Researcher: The target is a DUF982 domain-containing protein from Mesorhizobium waimense: MPKSIYDRGLLKPPDIARLQRVFDEACQRREAHPESAEAREIALTLLALHNAGMVEEDMLMEAVGFRRLDSKSA

The starting antibody Fv, numbered sequentially along each chain, is: VH: QVQLQQPGAELVKPGASVKMSCKASGYSITRYLMTWVKQRPGQGLEWIGDILELFPYINYNEKFKSKATLTVDTSSSTAYMQLRSLTSEDSAVYYCARLLTGDPESDDDRDYWGQGTSVTVSS VL: DIVLTQSPVSLAVSLGQRATISCRASESVIDEDDDLLYWYQQKPGQAPKLLIYRASNLESGIPARFSGSGSRTDFTLTIHPVEADDVATYYCQQYWSPPLTFGGGTKLEIK

A model of the two together, with the target as the first chain:
């Protein structure tokens, strides 16, 4: 289910936990230091996806877990 | 281990501003949401806003957008809240908190609260 | 804004008996299968202390005599058996929709 528009970008406790897990794993896979420009791009992308209603952890990971410009399937 | 340290009291004059601190220890302040809450004497609790430096992310209660400014100083591991144009309605205890997120993989995923800063606006 | 209405405003309970506190939300606070409804205890001069998260989950270190139940709009905190250490004010809180809101509080006293 996409995130309700009534959330208006609120980060609820479960959202924070989910985004933190995906951020950490994506940084690890891409070998990006957490304070790097690449890590900042991951963080900004995750917040934008969350605000657009993407709440599934696997979908978030698929969106940010690969290096830039990689083709995606599915 | 995880601790949030707040100054105990602030006495301020009407019309002035106050900037209060919340010093985080035992964890990375940039990675977790910091929540600020107001409690007037003998009354309930009001949410002021949330700040999370990681993304970055800030969300204010509309009631407090013109009153409060939330910031984080990563180098000193300290969150700040500034209240401006103080009136007697601002006399309250103000708490900072790192709220439980529900992460089953975290041993320290718990609610953590500062002990509160009592702000008194005197005439 | 989601209004949380607690009842009763205060209650007095004999040691060893059951205390039941109600919280009614003006809108459903369920996110998929999780009610984003929390219960706090606050003693004078102290910060709020989390007891129950997501309606029914007991926080680490909290005695099992505290329990939470309910879903969507109607929630209950139960304390059984009541002990002297339970004298406090209890708040429900929702984190489903901004602004984050708290109930008005329920004072528990020993009879």
């Amino acid at each position: 289910m996409p995130k309700s528009i009534y959330d208006r970008g609120l980060l609820k406790p479960p959202d924070i936990a989910r985004l933190q897990r995906v951020f950490d794993e994506a940084c690890q896979r891409r070998e990006a230091h957490p304070e790097s420009a690449e890590a900042r791009e991951i963080a900004l992308t995750l917040l934008a996806l969350h605000n657009a209603g993407m709440v599934e952890e696997d979908m978030l990971m698929e969106a940010v877990g690969f290096r830039r410009l990689d083709s995606k399937s599915a | 281990q995880v601790q949030l340290q707040q100054p105990g009291a602030e006495l301020v004059k009407p019309g002035a501003s106050v900037k209060m601190s919340c010093k985080a220890s035992g964890y990375s302040i940039t990675r977790y949401l910091m929540t600020w809450v107001k409690q007037r004497p003998g009354q309930g609790l009001e949410w002021i806003g949330d700040i999370l430096e990681l993304f970055p992310y800030i969300n204010y209660n509309e009631k407090f957008k013109s009153k409060a400014t939330l910031t984080v100083d990563t180098s000193s591991s300290t969150a700040y809240m500034q209240l401006r144009s103080l009136t007697s309605e601002d006399s309250a205890v103000y708490y900072c908190a790192r709220l439980l997120t529900g992460d089953p993989e975290s041993d320290d995923d718990r609610d953590y609260w500062g002990q509160g800063t009592s702000v008194t606006v005197s005439s | 804004d989601i209004v949380l209405t607690q009842s009763p405003v205060s209650l007095a309970v004999s040691l060893g008996q059951r205390a039941t506190i109600s919280c009614r939300a003006s809108e459903s606070v369920i996110d998929e299968d999780d009610d984003l409804l929390y219960w706090y205890q606050q003693k004078p001069g102290q910060a709020p202390k989390l007891l129950i998260y997501r309606a029914s989950n007991l926080e680490s270190g909290i005695p099992a005599r505290f329990s939470g139940s309910g879903s969507r709009t109607d929630f209950t905190l139960t304390i059984h058996p009541v002990e002297a250490d339970d004298v406090a004010t209890y708040y429900c809180q929702q984190y489903w929709s901004p602004p984050l809101t708290f109930g008005g509080g329920t004072k528990l006293e020993i009879k």

Modeller: Every structure here, and every rise, fall or tie in binding, is computed rather than measured.

Researcher: What does heavy L52D do in CDR-H2?

Modeller: Computed binding goes down. Leu52 only grazes target Leu11, yet with aspartate the complex has no reliable pose. A charge is probably costly in these nonpolar surroundings. The starting design remains the reference.

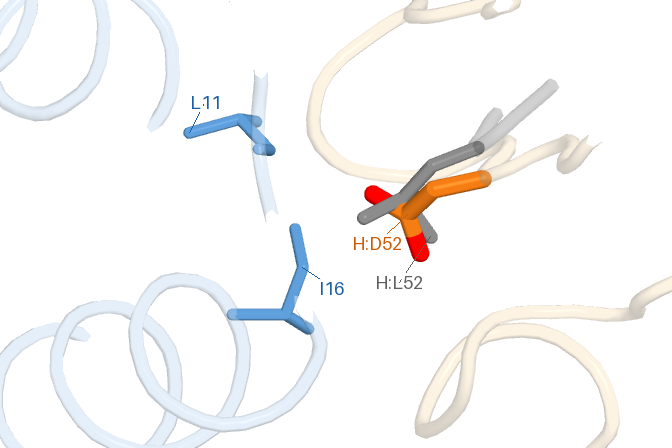
Heavy L52D near target Leu11 and Ile16, with the old side chain gray, the new one orange and target residues blue. Throughout, dashed lines are the polar contacts of just the one model drawn; a bond that most other predictions lack is treated as absent in the text.

Researcher: And heavy L54P, in the same loop?

Modeller: Computed binding goes down. Leu54 rests on target Phe23, whereas proline meets target Pro34 in a shifted pose. Heavy Phe55 takes over Phe23, but heavy Tyr57 loses its packing on target Leu10 and its hydrogen bond to the Leu11 backbone. Proline's rigid ring may reshape the loop, so leucine stays.

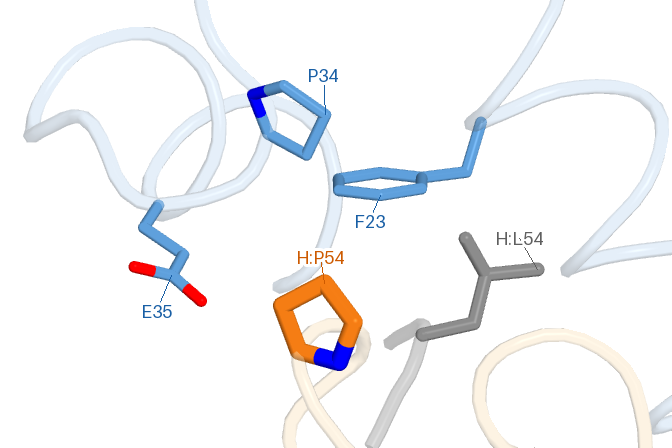
Heavy L54P with target Phe23, Pro34 and Glu35, the old binder overlaid on the new pose.

Researcher: What about heavy L100S in CDR-H3?

Modeller: Computed binding holds level. Leucine and serine both just brush target Pro13, so this side chain seems to contribute little, although heavy Tyr57 slips off target Leu10. The reference stands.

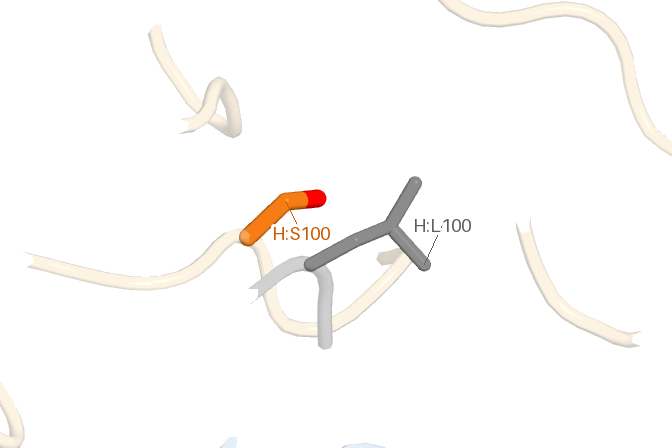
Heavy L100S, with no target residue close enough to draw.

Researcher: How does heavy N59H + light D31Y fare?

Modeller: Computed binding goes up, making this the reference. In CDR-L1, Asp31 sits near the like charge of target Asp15. Tyrosine instead hydrogen-bonds to Asp15 and packs against it, Lys12 and Pro14. In CDR-H2, Asn59 hardly reaches target Leu10, while histidine lies against Gly9 and Leu10 and bonds to the Gly9 backbone. Light Glu32 also gains a salt bridge to target Arg18, though it comes near Asp15. Relieved repulsion and added packing could both help, and this round cannot divide the credit.

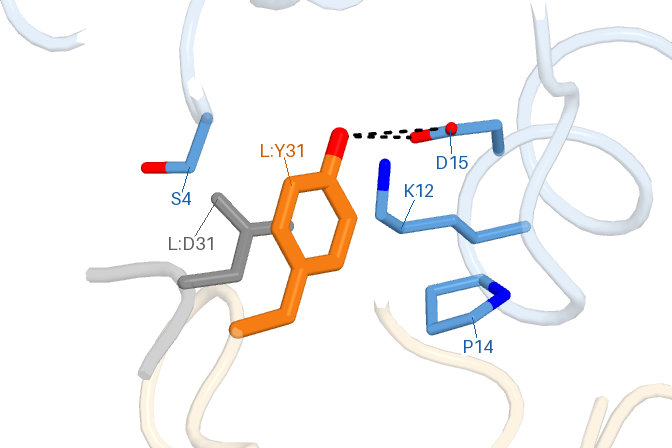
Light D31Y beside target Lys12, Pro14 and Asp15.

Researcher: What happens with light L36T in CDR-L1?

Modeller: Computed binding goes down sharply. Leu36 packs against target Lys12 and Pro14, and threonine leaves no dependable pose. Being shorter and more polar, it probably cannot cover the proline ring and lysine's hydrocarbon stem. Leucine stays.

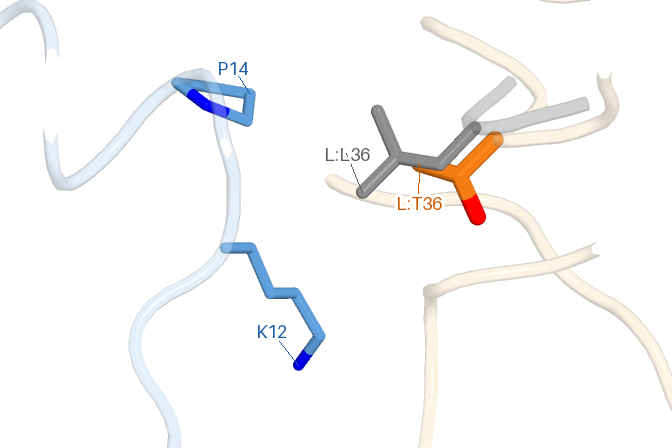
Light L36T beside target Lys12 and Pro14.

Researcher: And light L100Y in CDR-L3?

Modeller: Computed binding is about the same. Leucine contacts target Leu10, while tyrosine only skims Lys12. Heavy Leu52 gains packing on target Ile16, but other packing on Leu10, Lys12 and Pro13 is lost. The extra bulk seems merely to rearrange contacts, and is not kept.

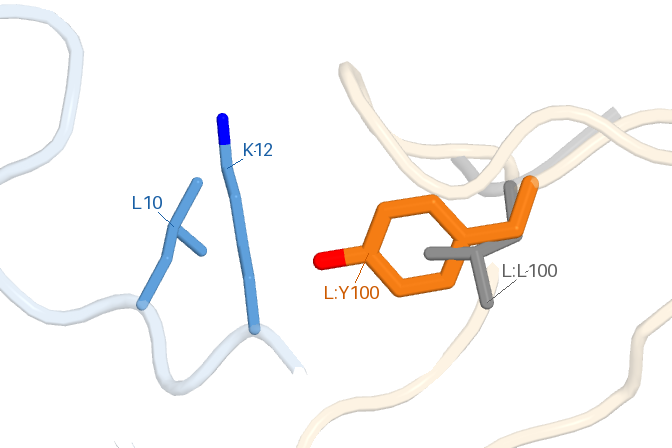
Light L100Y near target Leu10 and Lys12.

Researcher: What comes of heavy F55H + T101Q?

Modeller: Computed binding goes far down, and no convincing pose emerges. In the reference, Phe55 in CDR-H2 nestles against target Leu19, Ala43 and Leu47, and Thr101 in CDR-H3 against Pro13, Ile16 and Ala17. Both patches are nonpolar and plausibly disfavor more polar side chains, but either change could be responsible. Neither is kept.

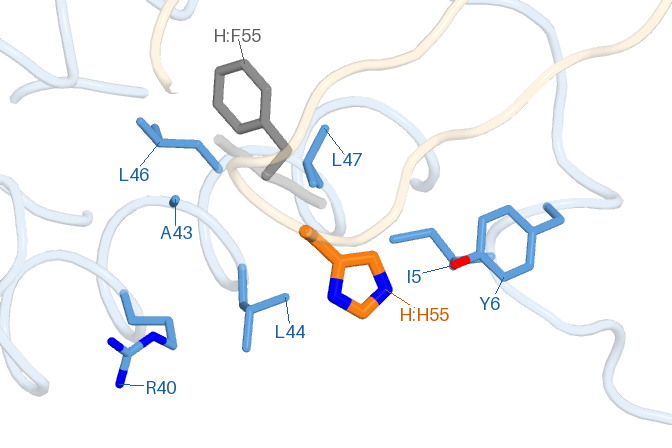
Heavy F55H among target residues including Ala43, Leu44 and Leu47.

Researcher: How about light Y31Q + W96D?

Modeller: Computed binding goes down steeply. Gln31 packs on and hydrogen-bonds to target Lys12, but gives up tyrosine's contacts with Pro14 and Asp15. In CDR-L3, Asp96 replaces tryptophan's packing on Lys12 with a salt bridge, keeping the backbone hydrogen bond. Light Tyr95 and Leu100 also lose target Leu10. Losing either aromatic ring might explain the drop. The reference is unchanged.

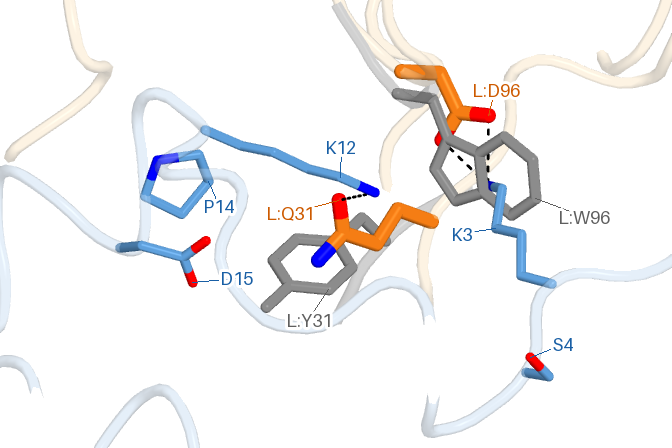
Light Y31Q + W96D around target Lys3, Lys12, Pro14 and Asp15.

Researcher: What does heavy R31E + Y57W give?

Modeller: A large fall: computed binding goes down, with no trustworthy pose. Arg31 in CDR-H1 forms a salt bridge with target Asp24 and a backbone hydrogen bond with Gln20. Tyr57 in CDR-H2 packs on target Leu10 and Leu11 and bonds to the Gly9 and Leu11 backbone. Glutamate would likely repel Asp24, and tryptophan lacks tyrosine's hydroxyl, but their effects cannot be separated. Both are dropped.

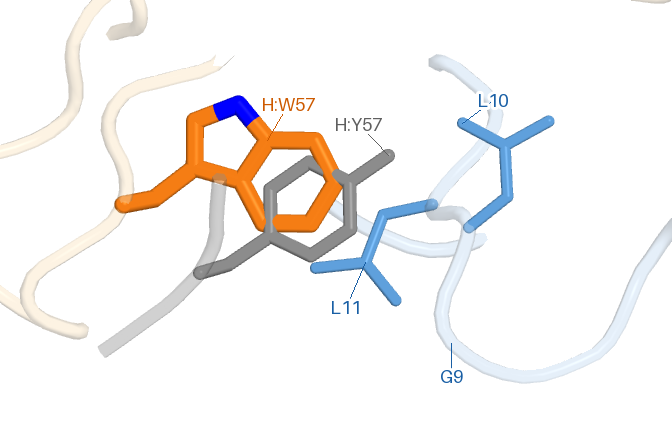
Heavy Y57W beside target Gly9, Leu10 and Leu11.

Researcher: And heavy E53G + L54F in CDR-H2?

Modeller: Computed binding goes down a long way. Gly53 loses glutamate's backbone hydrogen bond with target Arg40. Phe54 keeps its own bond there, but packs on Arg40 instead of Phe23, and heavy Phe55 comes off target Leu19. A flexible glycine, a bulky ring or both may unseat the loop. The pair is set aside.

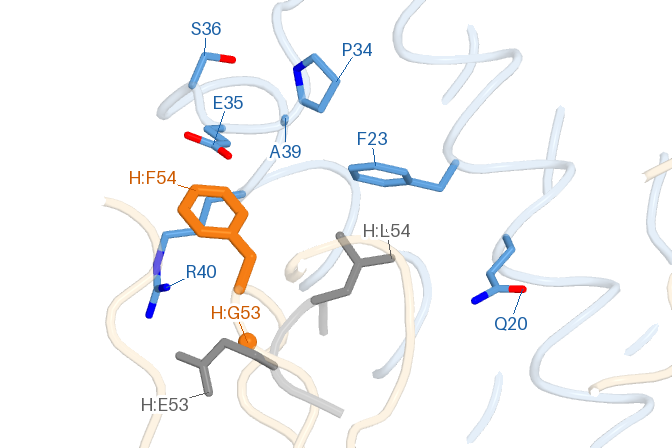
Heavy E53G + L54F near target Gln20, Phe23 and Arg40.

Researcher: What does light W96D do alone?

Modeller: Computed binding goes up, and this becomes the reference. Where tryptophan packs on target Lys12, aspartate forms salt bridges with Lys3 and Lys12 and retains the backbone bond. These apparently outweigh the like charge of nearby target Asp7, on which light Pro98 now packs. The earlier drop with light Y31Q + W96D therefore points to the loss of Tyr31.

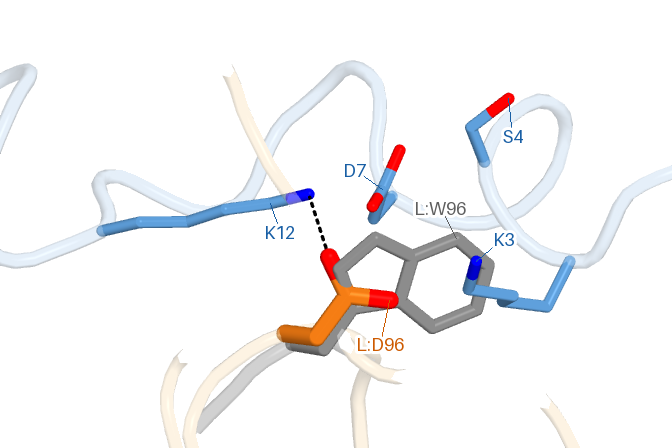
Light W96D with target Lys3, Asp7 and Lys12.

Researcher: How does heavy P56Y fare in CDR-H2?

Modeller: Computed binding goes up. Proline makes only glancing contact with target Arg40, Leu44 and Leu47, while tyrosine packs against Arg40 and Leu44. Heavy Glu53 also gains a salt bridge and a backbone hydrogen bond with Arg40. The ring probably covers helix surface that proline cannot reach. This is the new reference.

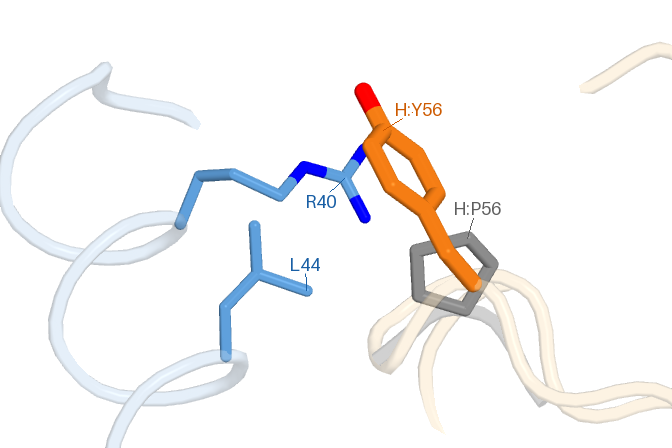
Heavy P56Y against target Arg40 and Leu44.

Researcher: What about light S28L + Y95H?

Modeller: Computed binding barely moves. In CDR-L1, Leu28 loses serine's backbone hydrogen bond with target Lys3. In CDR-L3, His95 keeps tyrosine's packing on target Pro13, but not on Leu10 or Lys12. The contacts don't explain why these losses cost so little. Neither change is carried forward.

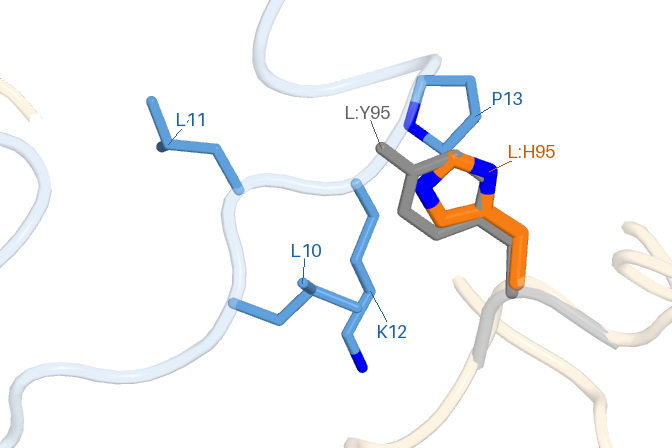
Light Y95H near target Leu10, Lys12 and Pro13.

Researcher: And heavy T101V?

Modeller: Computed binding stays about level. Valine, similar in shape to threonine, holds target Pro13 and Ile16 but not Ala17, and heavy Asp103 loses its salt bridge to target Arg21. Threonine's hydroxyl seems dispensable, but the reference keeps it.

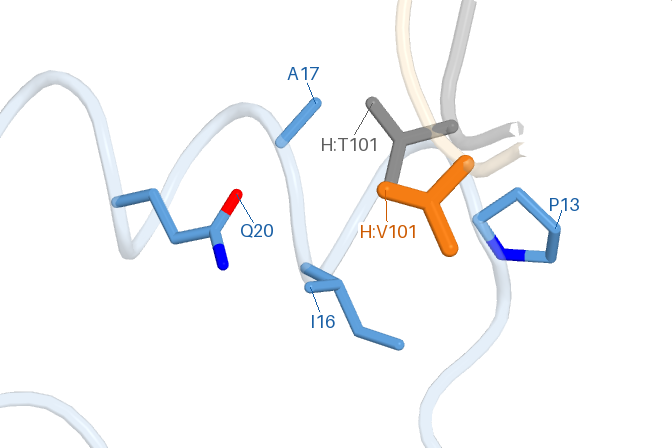
Heavy T101V beside target Pro13, Ile16 and Ala17.

Researcher: What does light Y95L do?

Modeller: Computed binding is essentially unchanged. Like histidine, leucine retains target Pro13 and lets go of Leu10 and Lys12. Heavy Trp47 and light Leu100 also lose target Leu10. An aromatic ring appears optional here, and the reference stands.

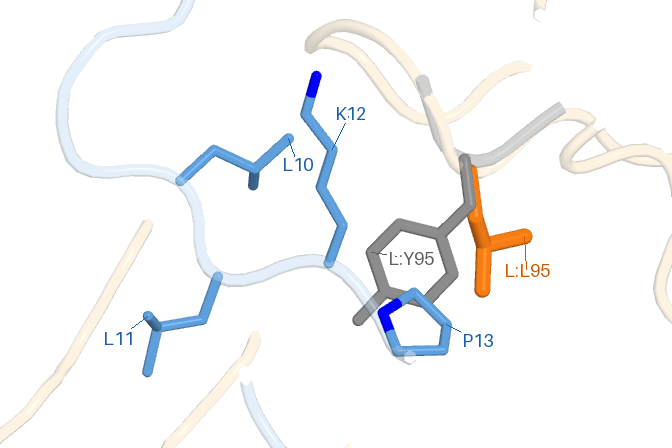
Light Y95L near target Leu10, Lys12 and Pro13.

Researcher: Which design is best overall?

Modeller: The one carrying heavy P56Y + N59H and light D31Y + W96D. Its computed binding is far above the start, and its interface is confidently predicted: VH: QVQLQQPGAELVKPGASVKMSCKASGYSITRYLMTWVKQRPGQGLEWIGDILELFYYIHYNEKFKSKATLTVDTSSSTAYMQLRSLTSEDSAVYYCARLLTGDPESDDDRDYWGQGTSVTVSS VL: DIVLTQSPVSLAVSLGQRATISCRASESVIYEDDDLLYWYQQKPGQAPKLLIYRASNLESGIPARFSGSGSRTDFTLTIHPVEADDVATYYCQQYDSPPLTFGGGTKLEIK

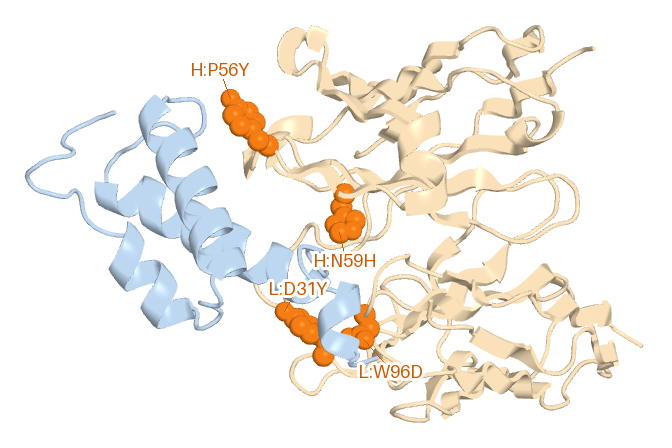
The final complex, with the target pale blue, the binder pale orange and the changed side chains as orange spheres.

Researcher: What does this target want from a binder?

Modeller: The predictions favor nonpolar and aromatic packing with well-placed charges. In the heavy chain, that means leucine at 52 and 54, Phe55 on target Leu19, Ala43 and Leu47, and tyrosine at 56 on Arg40 and Leu44. Heavy Tyr57 and His59 follow the target's Gly9 to Leu11 loop, and heavy Arg31 and Glu53 complement its Asp24 and Arg40, though these four and Phe55 are only changed in pairs.

In the light chain, they favor Tyr31 against target Pro14 and Asp15, Leu36 over Lys12 and Pro14, and an acid at 96 for Lys3 and Lys12. Position 100 in either chain and light 95 tolerate the substitutions tried, and heavy 101 takes either small branched residue.

The predictions disfavor aspartate at heavy 52, proline at heavy 54, threonine at light 36 and, by inference, glutamine at light 31.